# A nanobody against the Lymphocystivirus Uvr/REP helicase

Target, the Lymphocystivirus Uvr/REP helicase (possibly one domain of it): MSTCVQLIKQSFERYWIEFIAGFSAAFTLIYYFNKITKSTAISLPSFGSSKGEMICKQTVEKLTGKSFVKTRPKFLLNKVTGRNLELDCYNAELKLAVEYNGEQHYKYKPFFHKTIGEFRELKYRDLLKQIMCKEADITLITVPYTIKDIEGYLRDNVPVKMLKSNI

Starting nanobody, numbered sequentially along the chain: QVKLEESGGGLVQAGGSLRLSCAASGRTFILLAMGWFRQTPGKERELVAAINVDDGFTHYADSVKGRFTISRDNAKSTVYLQMNSLKPEDTAVYYCAAEERDTYDHYWGPGTQVTVSS

Co-folded model of the target and the binder:
Amino acid sequence: MSTCVQLIKQSFERYWIEFIAGFSAAFTLIYYFNKITKSTAISLPSFGSSKGEMICKQTVEKLTGKSFVKTRPKFLLNKVTGRNLELDCYNAELKLAVEYNGEQHYKYKPFFHKTIGEFRELKYRDLLKQIMCKEADITLITVPYTIKDIEGYLRDNVPVKMLKSNI
Amino acid sequence: QVKLEESGGGLVQAGGSLRLSCAASGRTFILLAMGWFRQTPGKERELVAAINVDDGFTHYADSVKGRFTISRDNAKSTVYLQMNSLKPEDTAVYYCAAEERDTYDHYWGPGTQVTVSS
């Protein structure tokens, strides 16, 4: 192999490094531009609420007397993906969140999970969410899809100090 | 990948009705939900209506409750938005949207103009 081939190979490796660095810089600039403009930028949370999520929201609002929202709060930034994780029901004043976990959180299903790796990633996100909520002093209550009496479950698991002190 | 194609937009008098359709094609089995958003110039895109593809649960923006109905054709990956009692403030570009399972990535249609005249 000639010295020319070796020099060409080194040039390609250098261009790929600078090419990757250029993409990293552009991604960083897009991230900061979105961050700077995000006081005015559109952020679209999940809109695919299930019936279980709706019942959890209505129930926790009834039990606490406070409004809850679906949100991707900044304290749930997944540094690997660059995305904030989502909470189904969150109230910042109470520091309380409620999650409804469908069957896909508990069982590997090829229809829902393209690969076993996607199922493991979902489990990782669930664990990460629990850890990050605890570190932020947020009470996270997870309601499994197997729970038939959501009101009873939430009444038993919502801290008594957060319950509305009537009726 | 999922592609969304909208139809049914147009001009209508106040108090009239329109029905929007959105056909999804491609890998539609990966979808969690489909819905409709709308946007007026100078404002953020807002959710109008959504339907969960697993259990058929629907929800609506407060401004359209009782006037708009979202439905899904179970045999097709098509959702409809029936818009009744239209008001001039309903004038907007309406976008079909779909949400992917697990990733929560969003797919968007090109949008269809709905104009409600006084």
């Amino acid at each position: 192999m000639s010295t020319c081939v070796q020099l060409i190979k080194q040039s390609f490796e250098r261009y790929w490094i600078e090419f990757i660095a250029g993409f990293s810089a552009a991604f960083t600039l897009i991230y900061y531009f979105n961050k700077i403009t995000k006081s005015t930028a559109i952020s679209l949370p999940s809109f695919g609420s299930s019936k279980g999520e709706m019942i959890c929201k209505q129930t926790v609002e009834k039990l606490t007397g406070k409004s809850f929202v679906k949100t991707r709060p900044k304290f749930l930034l997944n540094k690997v993906t660059g995305r904030n994780l989502e909470l189904d029901c969150y109230n910042a004043e109470l520091k309380l969140a409620v999650e409804y976990n469908g069957e896909q959180h508990y069982k590997y299903k090829p229809f829902f999970h393209k690969t076993i790796g996607e199922f493991r990633e979902l489990k990782y996100r669930d664990l990460l969410k629990q850890i990050m909520c605890k570190e932020a002093d947020i009470t996270l209550i997870t309601v499994p899809y197997t729970i038939k009496d959501i009101e009873g479950y939430l009444r038993d698991n919502v801290p008594v100090k957060m319950l509305k002190s009537n009726i | 990948q999922v592609k969304l194609e909208e139809s049914g937009g147009g001009l209508v008098q106040a108090g009239g009705s329109l029905r929007l359709s959105c056909a999804a094609s491609g890998r539609t089995f990966i979808l969690l939900a489909m819905g409709w958003f709308r946007q007026t110039p100078g404002k953020e895109r807002e959710l109008v209506a959504a339907i969960n593809v697993d259990d058929g649960f629907t929800h609506y923006a407060d401004s359209v409750k009782g006037r708009f109905t979202i439905s899904r054709d179970n045999a097709k990956s098509t959702v409809y938005l029936q818009m009744n009692s239209l008001k001039p403030e309903d004038t907007a570009v309406y976008y079909c949207a779909a949400e992917e399972r697990d990733t929560y990535d969003h797919y968007w249609g090109p949008g269809t103009q709905v104009t409600v005249s006084s």

All structures and binding outcomes here are computed predictions, and none comes from an assay.

## CDR1, CDR2 and CDR3

What follows from changing the binder's glycine 35 to asparagine, in CDR1?

Result: A predicted loss. Neither this design nor the starting one has a reliable placement on the target, so contacts cannot explain the difference. The starting nanobody remains the current lead.

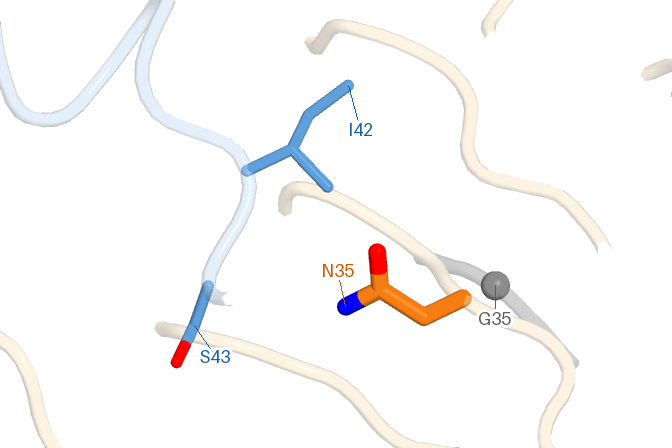
Glycine 35 to asparagine near target Ile42 and Ser43, with the old binder laid onto the new pose; close-ups show old side chains in gray, new ones in orange and target residues in blue. Throughout, dashed lines are the polar contacts of just the one model drawn; a bond that most other predictions lack is treated as absent in the text.

How does the design respond to aspartate 54 to tyrosine, in CDR2?

Result: The modelled interface improves, and this becomes the current lead. A defined binding pose appears, with Tyr54 resting against the target's Gln104 and Phe112. A broad aromatic ring plausibly suits the phenylalanine better than a small, charged carboxylate does.

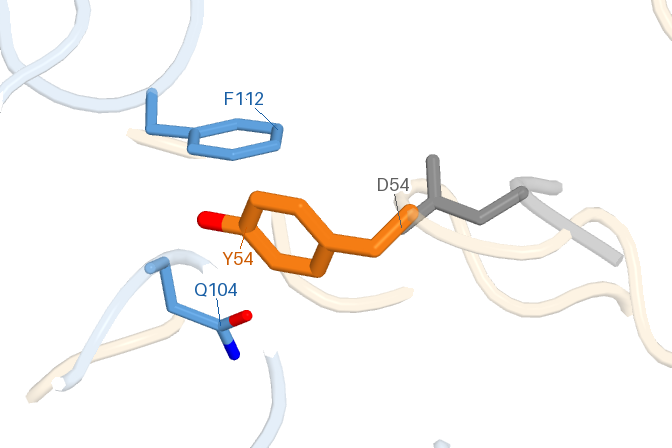
Aspartate 54 to tyrosine, with target Gln104 and Phe112.

With Tyr54 in place, what does tyrosine 104 to leucine do in CDR3?

Result: The design is expected to be a weaker binder, and the edit is dropped. Tyr104 lies against the target's Arg72 and Glu86, whereas the leucine design has no dependable pose. At this stage, the ring's larger surface may help hold CDR3 in place.

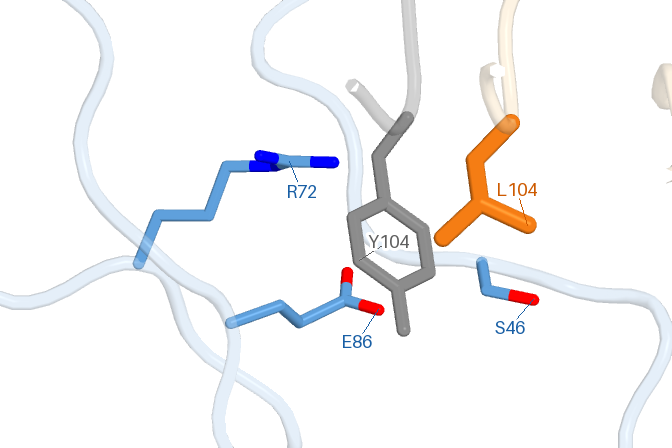
Tyrosine 104 to leucine, with target Ser46, Arg72 and Glu86.

What if tyrosine 104 to leucine comes together with glutamate 99 to asparagine, also in CDR3?

Result: A large predicted loss, so neither edit is kept. Glu99 touches the target's Ser46 and Phe47 and hydrogen-bonds to Ser46 and the backbone of Phe47 and Gly48. The new design has no settled pose. Since leucine alone costs less, shortening residue 99 seems to add harm in this setting.

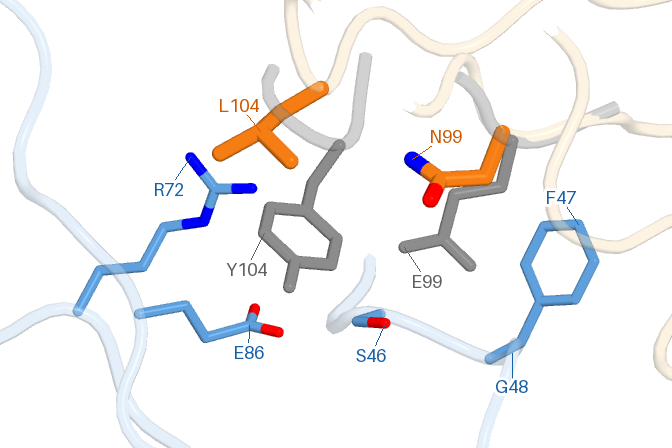
Tyrosine 104 to leucine and glutamate 99 to asparagine, laid onto the earlier pose, with target Ser46, Phe47, Gly48, Arg72 and Glu86.

## Around the target's Phe47 loop

How does glutamate 99 to asparagine fare alongside alanine 33 to glycine in CDR1 and phenylalanine 57 to tyrosine in CDR2?

Result: The combination is computed to be favorable, and all three edits enter the current lead. Asn99 still touches the target's Ser46 and Phe47 but keeps only the hydrogen bond to the Phe47 backbone. Gly33 grazes Phe47 where alanine sat against it, and Tyr57 covers target Ser50, Lys51 and Met54 as phenylalanine did.

The binder's His59 gains contact with target Gly48 and Ser49, including a hydrogen bond to the Ser49 backbone, while binder Leu32, Phe37 and Leu47 each lose a contact with this loop. The loop may be seated differently, but no single edit can be credited.

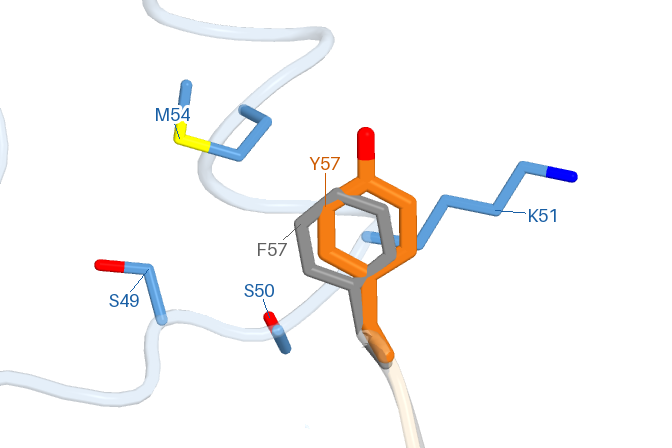
Phenylalanine 57 to tyrosine, with target Ser49, Ser50, Lys51 and Met54.

What is the effect of asparagine 52 to arginine, in CDR2?

Result: The modelled interface deteriorates sharply, and Asn52 stays. Its short amide hydrogen-bonds to the target's Gly48 backbone and fits against Ser49 and Ser50. With arginine, no reliable pose is found, probably because the long side chain cannot reproduce that close fit.

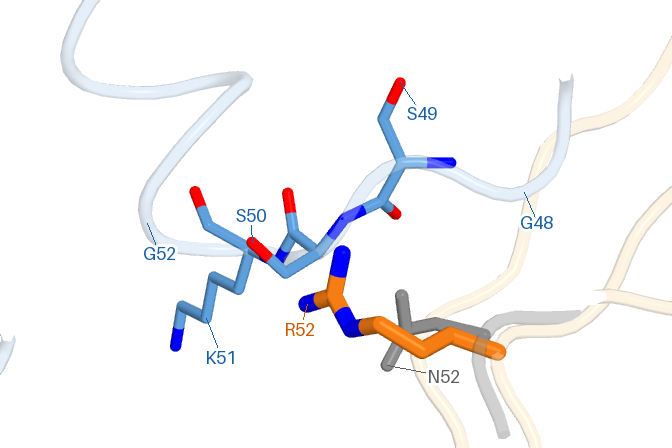
Asparagine 52 to arginine, laid onto the earlier pose, with target Gly48 through Gly52.

What comes of pairing leucine 32 to phenylalanine in CDR1 with tyrosine 57 to arginine in CDR2?

Result: By the model, the design is far less likely to bind, and both edits are discarded. Leu32 only brushes target residues 46 to 48, while Tyr57 lies on Ser50, Lys51 and Met54. Added bulk at 32 or a positive charge near the target's Lys51 could explain why the pose becomes uncertain.

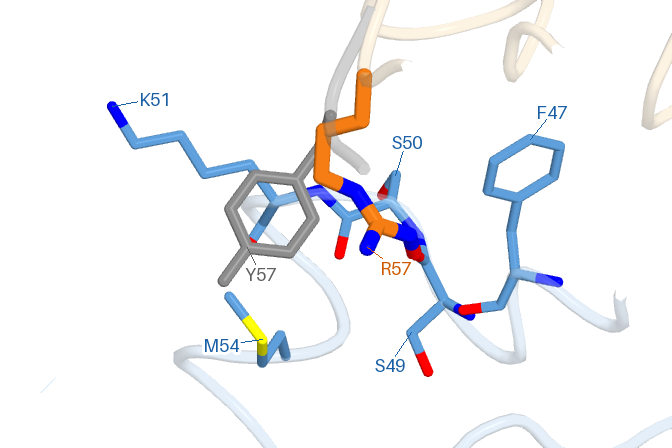
Tyrosine 57 to arginine, with target Phe47, Ser49, Ser50, Lys51 and Met54.

And tyrosine 57 to asparagine, on its own?

Result: A large predicted loss, with no dependable pose, so Tyr57 is retained. Phenylalanine and tyrosine both cover the target's Ser50, Lys51 and Met54. This suggests that the patch wants a ring's broad, nonpolar face, which a small amide cannot supply.

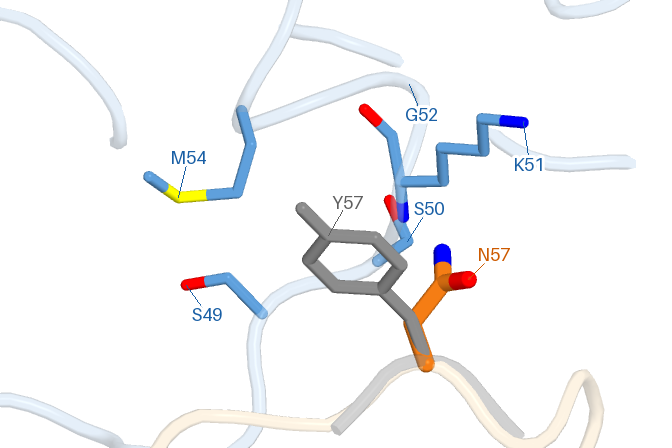
Tyrosine 57 to asparagine, laid onto the earlier pose, with target Ser49, Ser50, Lys51, Gly52 and Met54.

What happens with glycine 33 to alanine, restoring the original residue, plus isoleucine 51 to valine in CDR2?

Result: The pair is computed to be strongly unfavorable and is set aside. Gly33 only skims the target's Phe47, and Ile51 its Gly48, yet the new design cannot be placed reliably. These light contacts do not explain so large an effect.

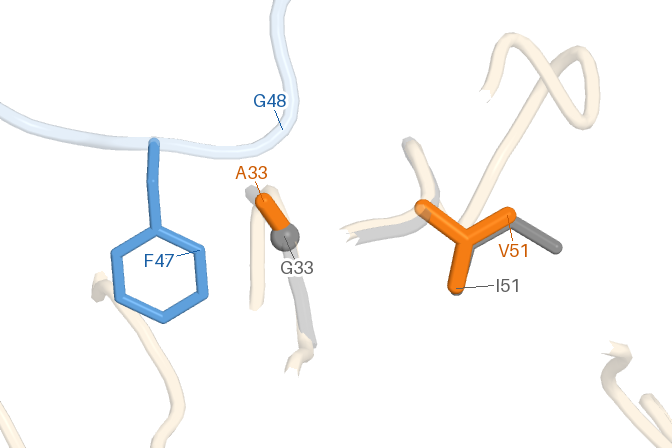
Glycine 33 to alanine and isoleucine 51 to valine, laid onto the earlier pose, with target Phe47 and Gly48.

## CDR1 and the neighboring loops

Where does arginine 27 to histidine, in CDR1, leave the design?

Result: Predicted binding is essentially unchanged, and the current lead keeps Arg27. Arginine forms a salt bridge with the target's Glu118, whereas histidine makes only glancing contact with Lys114. The bridge apparently contributes little, as is common for charge pairs exposed to water.

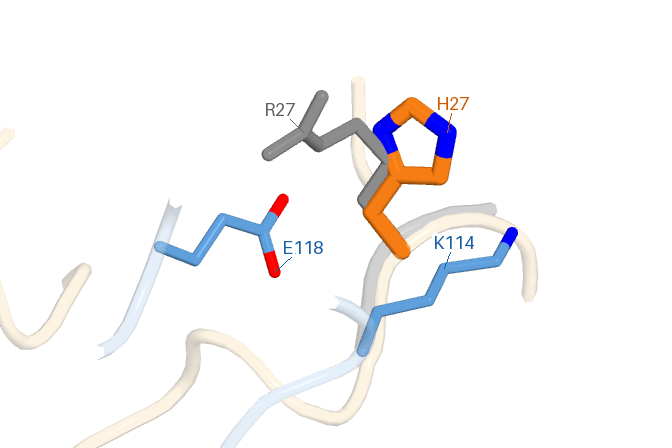
Arginine 27 to histidine, with target Lys114 and Glu118.

What does asparagine 99 to valine do in CDR3?

Result: The design is expected to be a much weaker binder, so Asn99 remains. Asparagine, like glutamate before it, hydrogen-bonds to the target's Phe47 backbone and touches Ser46 and Phe47. Valine's branched, nonpolar side chain cannot make that bond, which may be why no clear pose emerges.

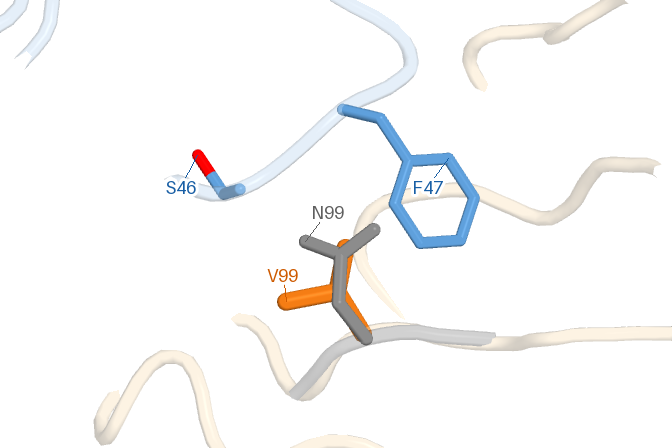
Asparagine 99 to valine, laid onto the earlier pose, with target Ser46 and Phe47.

How do leucine 32 to serine and glycine 35 to serine in CDR1 combine with tyrosine 54 to phenylalanine in CDR2?

Result: The modelled interface deteriorates severely, and none is adopted. In the current lead, Leu32 and Gly35 lightly touch the target's Phe47 loop, and Tyr54 meets Gln104 and Phe112. The new design lacks a trustworthy pose. It adds two hydroxyls near Phe47 and removes one from the ring at 54, and these effects cannot be separated.

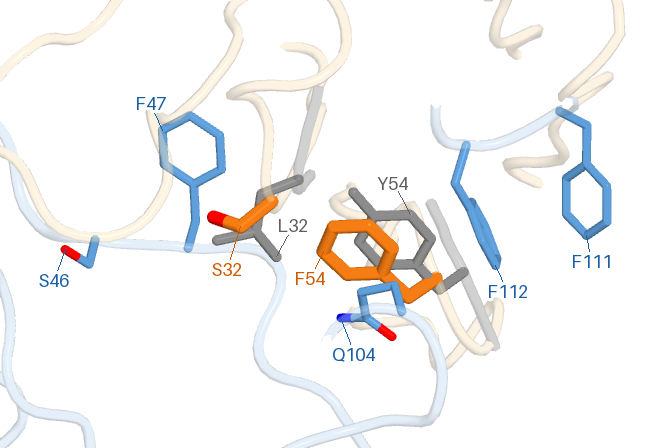
Tyrosine 54 to phenylalanine and leucine 32 to serine, with target Ser46, Phe47, Gln104, Phe111 and Phe112.

What follows from threonine 103 to glutamine, in CDR3?

Result: A predicted loss, and Thr103 stays. Threonine brushes the target's Arg72 and Arg83, while Gln103 hydrogen-bonds to Arg72 through its backbone. The pose also shifts, parting binder Arg27 from target Glu118, Phe29 from Lys114 and Asn99 from Ser46. The new bond seems not to repay that wider disturbance.

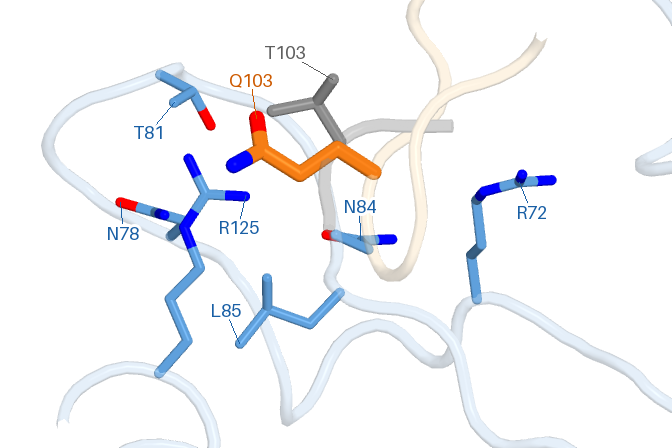
Threonine 103 to glutamine, with the old binder laid onto the new pose and target Arg72, Asn78, Thr81, Asn84, Leu85 and Arg125.

How does the design respond to leucine 31 to proline, in CDR1?

Result: It is more likely to bind, by the model, and becomes the current lead. Neither residue makes steady contact with the target, so proline may act by restricting the loop's shape. Binder Ile30 now meets target Glu118, and binder Arg101 trades a hydrogen bond to the Phe112 backbone for one to the Glu118 backbone. Arg27 loses its salt bridge, and Phe29 its contact with target Lys114.

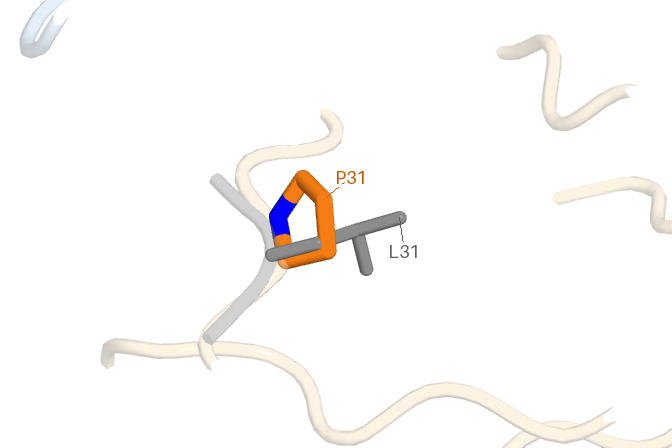
Leucine 31 to proline, with no target residue close enough to be drawn.

## CDR3 and its partners

On this Pro31 design, what do alanine 98 to phenylalanine and tyrosine 104 to leucine do together in CDR3?

Result: A predicted gain, and both join the current lead. Phe98, like alanine, only grazes the target's Phe47. Leu104 keeps contact with Arg72 and Glu86 but gives up tyrosine's contact with Leu85 and its backbone hydrogen bond to Arg72. Binder Thr28 reaches target Lys114, and Arg101 regains its bond to the Phe112 backbone.

The edited residues' own contacts do not explain the gain. Leu104 alone was a predicted loss earlier, so its value may depend on Phe98 or on the intervening edits.

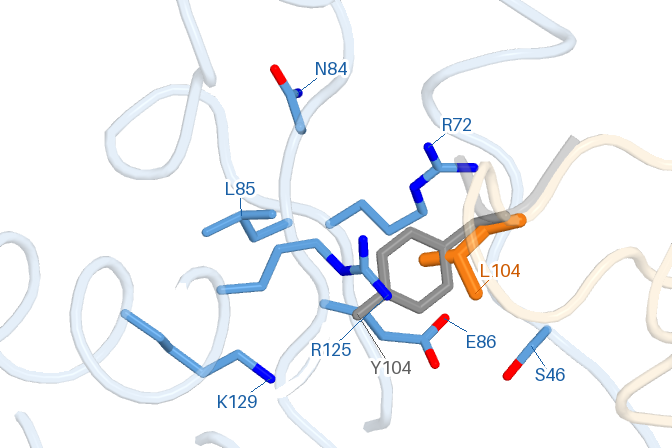
Tyrosine 104 to leucine, with target Ser46, Arg72, Asn84, Leu85, Glu86, Arg125 and Lys129.

What about tyrosine 54 to glycine in CDR2 with histidine 106 to glutamine in CDR3?

Result: The pair is computed to be unfavorable and is not carried forward. Gly54 loses the ring's contact with target Phe112. Gln106 preserves histidine's contact with Leu44 and hydrogen bond to the Pro45 backbone, but no longer meets Phe47.

Binder Ile30 gains contact with target His113 and Lys114. However, Thr103 loses hold of Arg72 and Arg83, and Asp102 loses its packing against Arg125 and approaches the like-charged Glu118. Removing either ring could contribute.

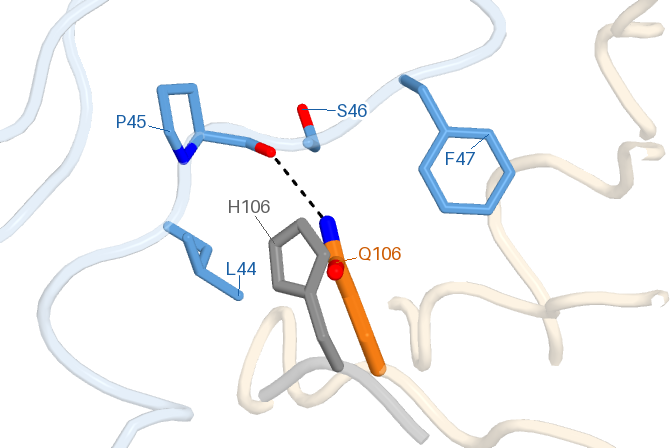
Histidine 106 to glutamine, with target Leu44, Pro45, Ser46 and Phe47.

## What the target wants from a binder

The best design carries Pro31, Gly33, Tyr54, Tyr57, Phe98, Asn99 and Leu104. It is a large predicted gain over the start, with moderate confidence in the modelled interface.

Its sequence: QVKLEESGGGLVQAGGSLRLSCAASGRTFIPLGMGWFRQTPGKERELVAAINVYDGYTHYADSVKGRFTISRDNAKSTVYLQMNSLKPEDTAVYYCAFNERDTLDHYWGPGTQVTVSS

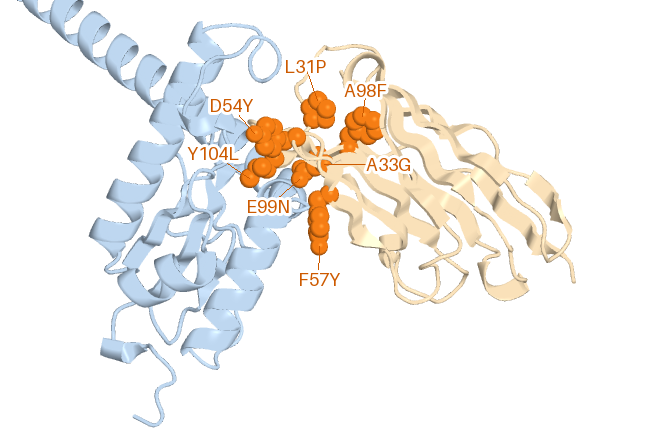
The final complex, with the target pale blue, the binder pale orange and side chains that differ from the start as orange spheres.

The predictions favor a binder that grips the backbone of the target's Leu44 to Ser50 loop with polar side chains. Binder Asn52, His59, Asn99 and His106 supply these hydrogen bonds, while Phe37, Ala97, Asn99 and His106 surround the target's Phe47. Aromatic rings are favored at binder position 57, over target Ser50, Lys51 and Met54, and at 54, against target Phe112.

CDR3 meets a positively charged patch, where binder Asp102 and Asp105 form salt bridges with target Arg125 and Arg83, although neither aspartate is varied here. Threonine is preferred to glutamine at 103, and the choice at 104 appears to depend on context. Away from direct contact, proline is favored at 31.

The predictions argue against arginine at 52, valine at 99, asparagine at 35 or 57, and combinations that disturb the small residues beside Phe47 or strip the rings from 54 and 106.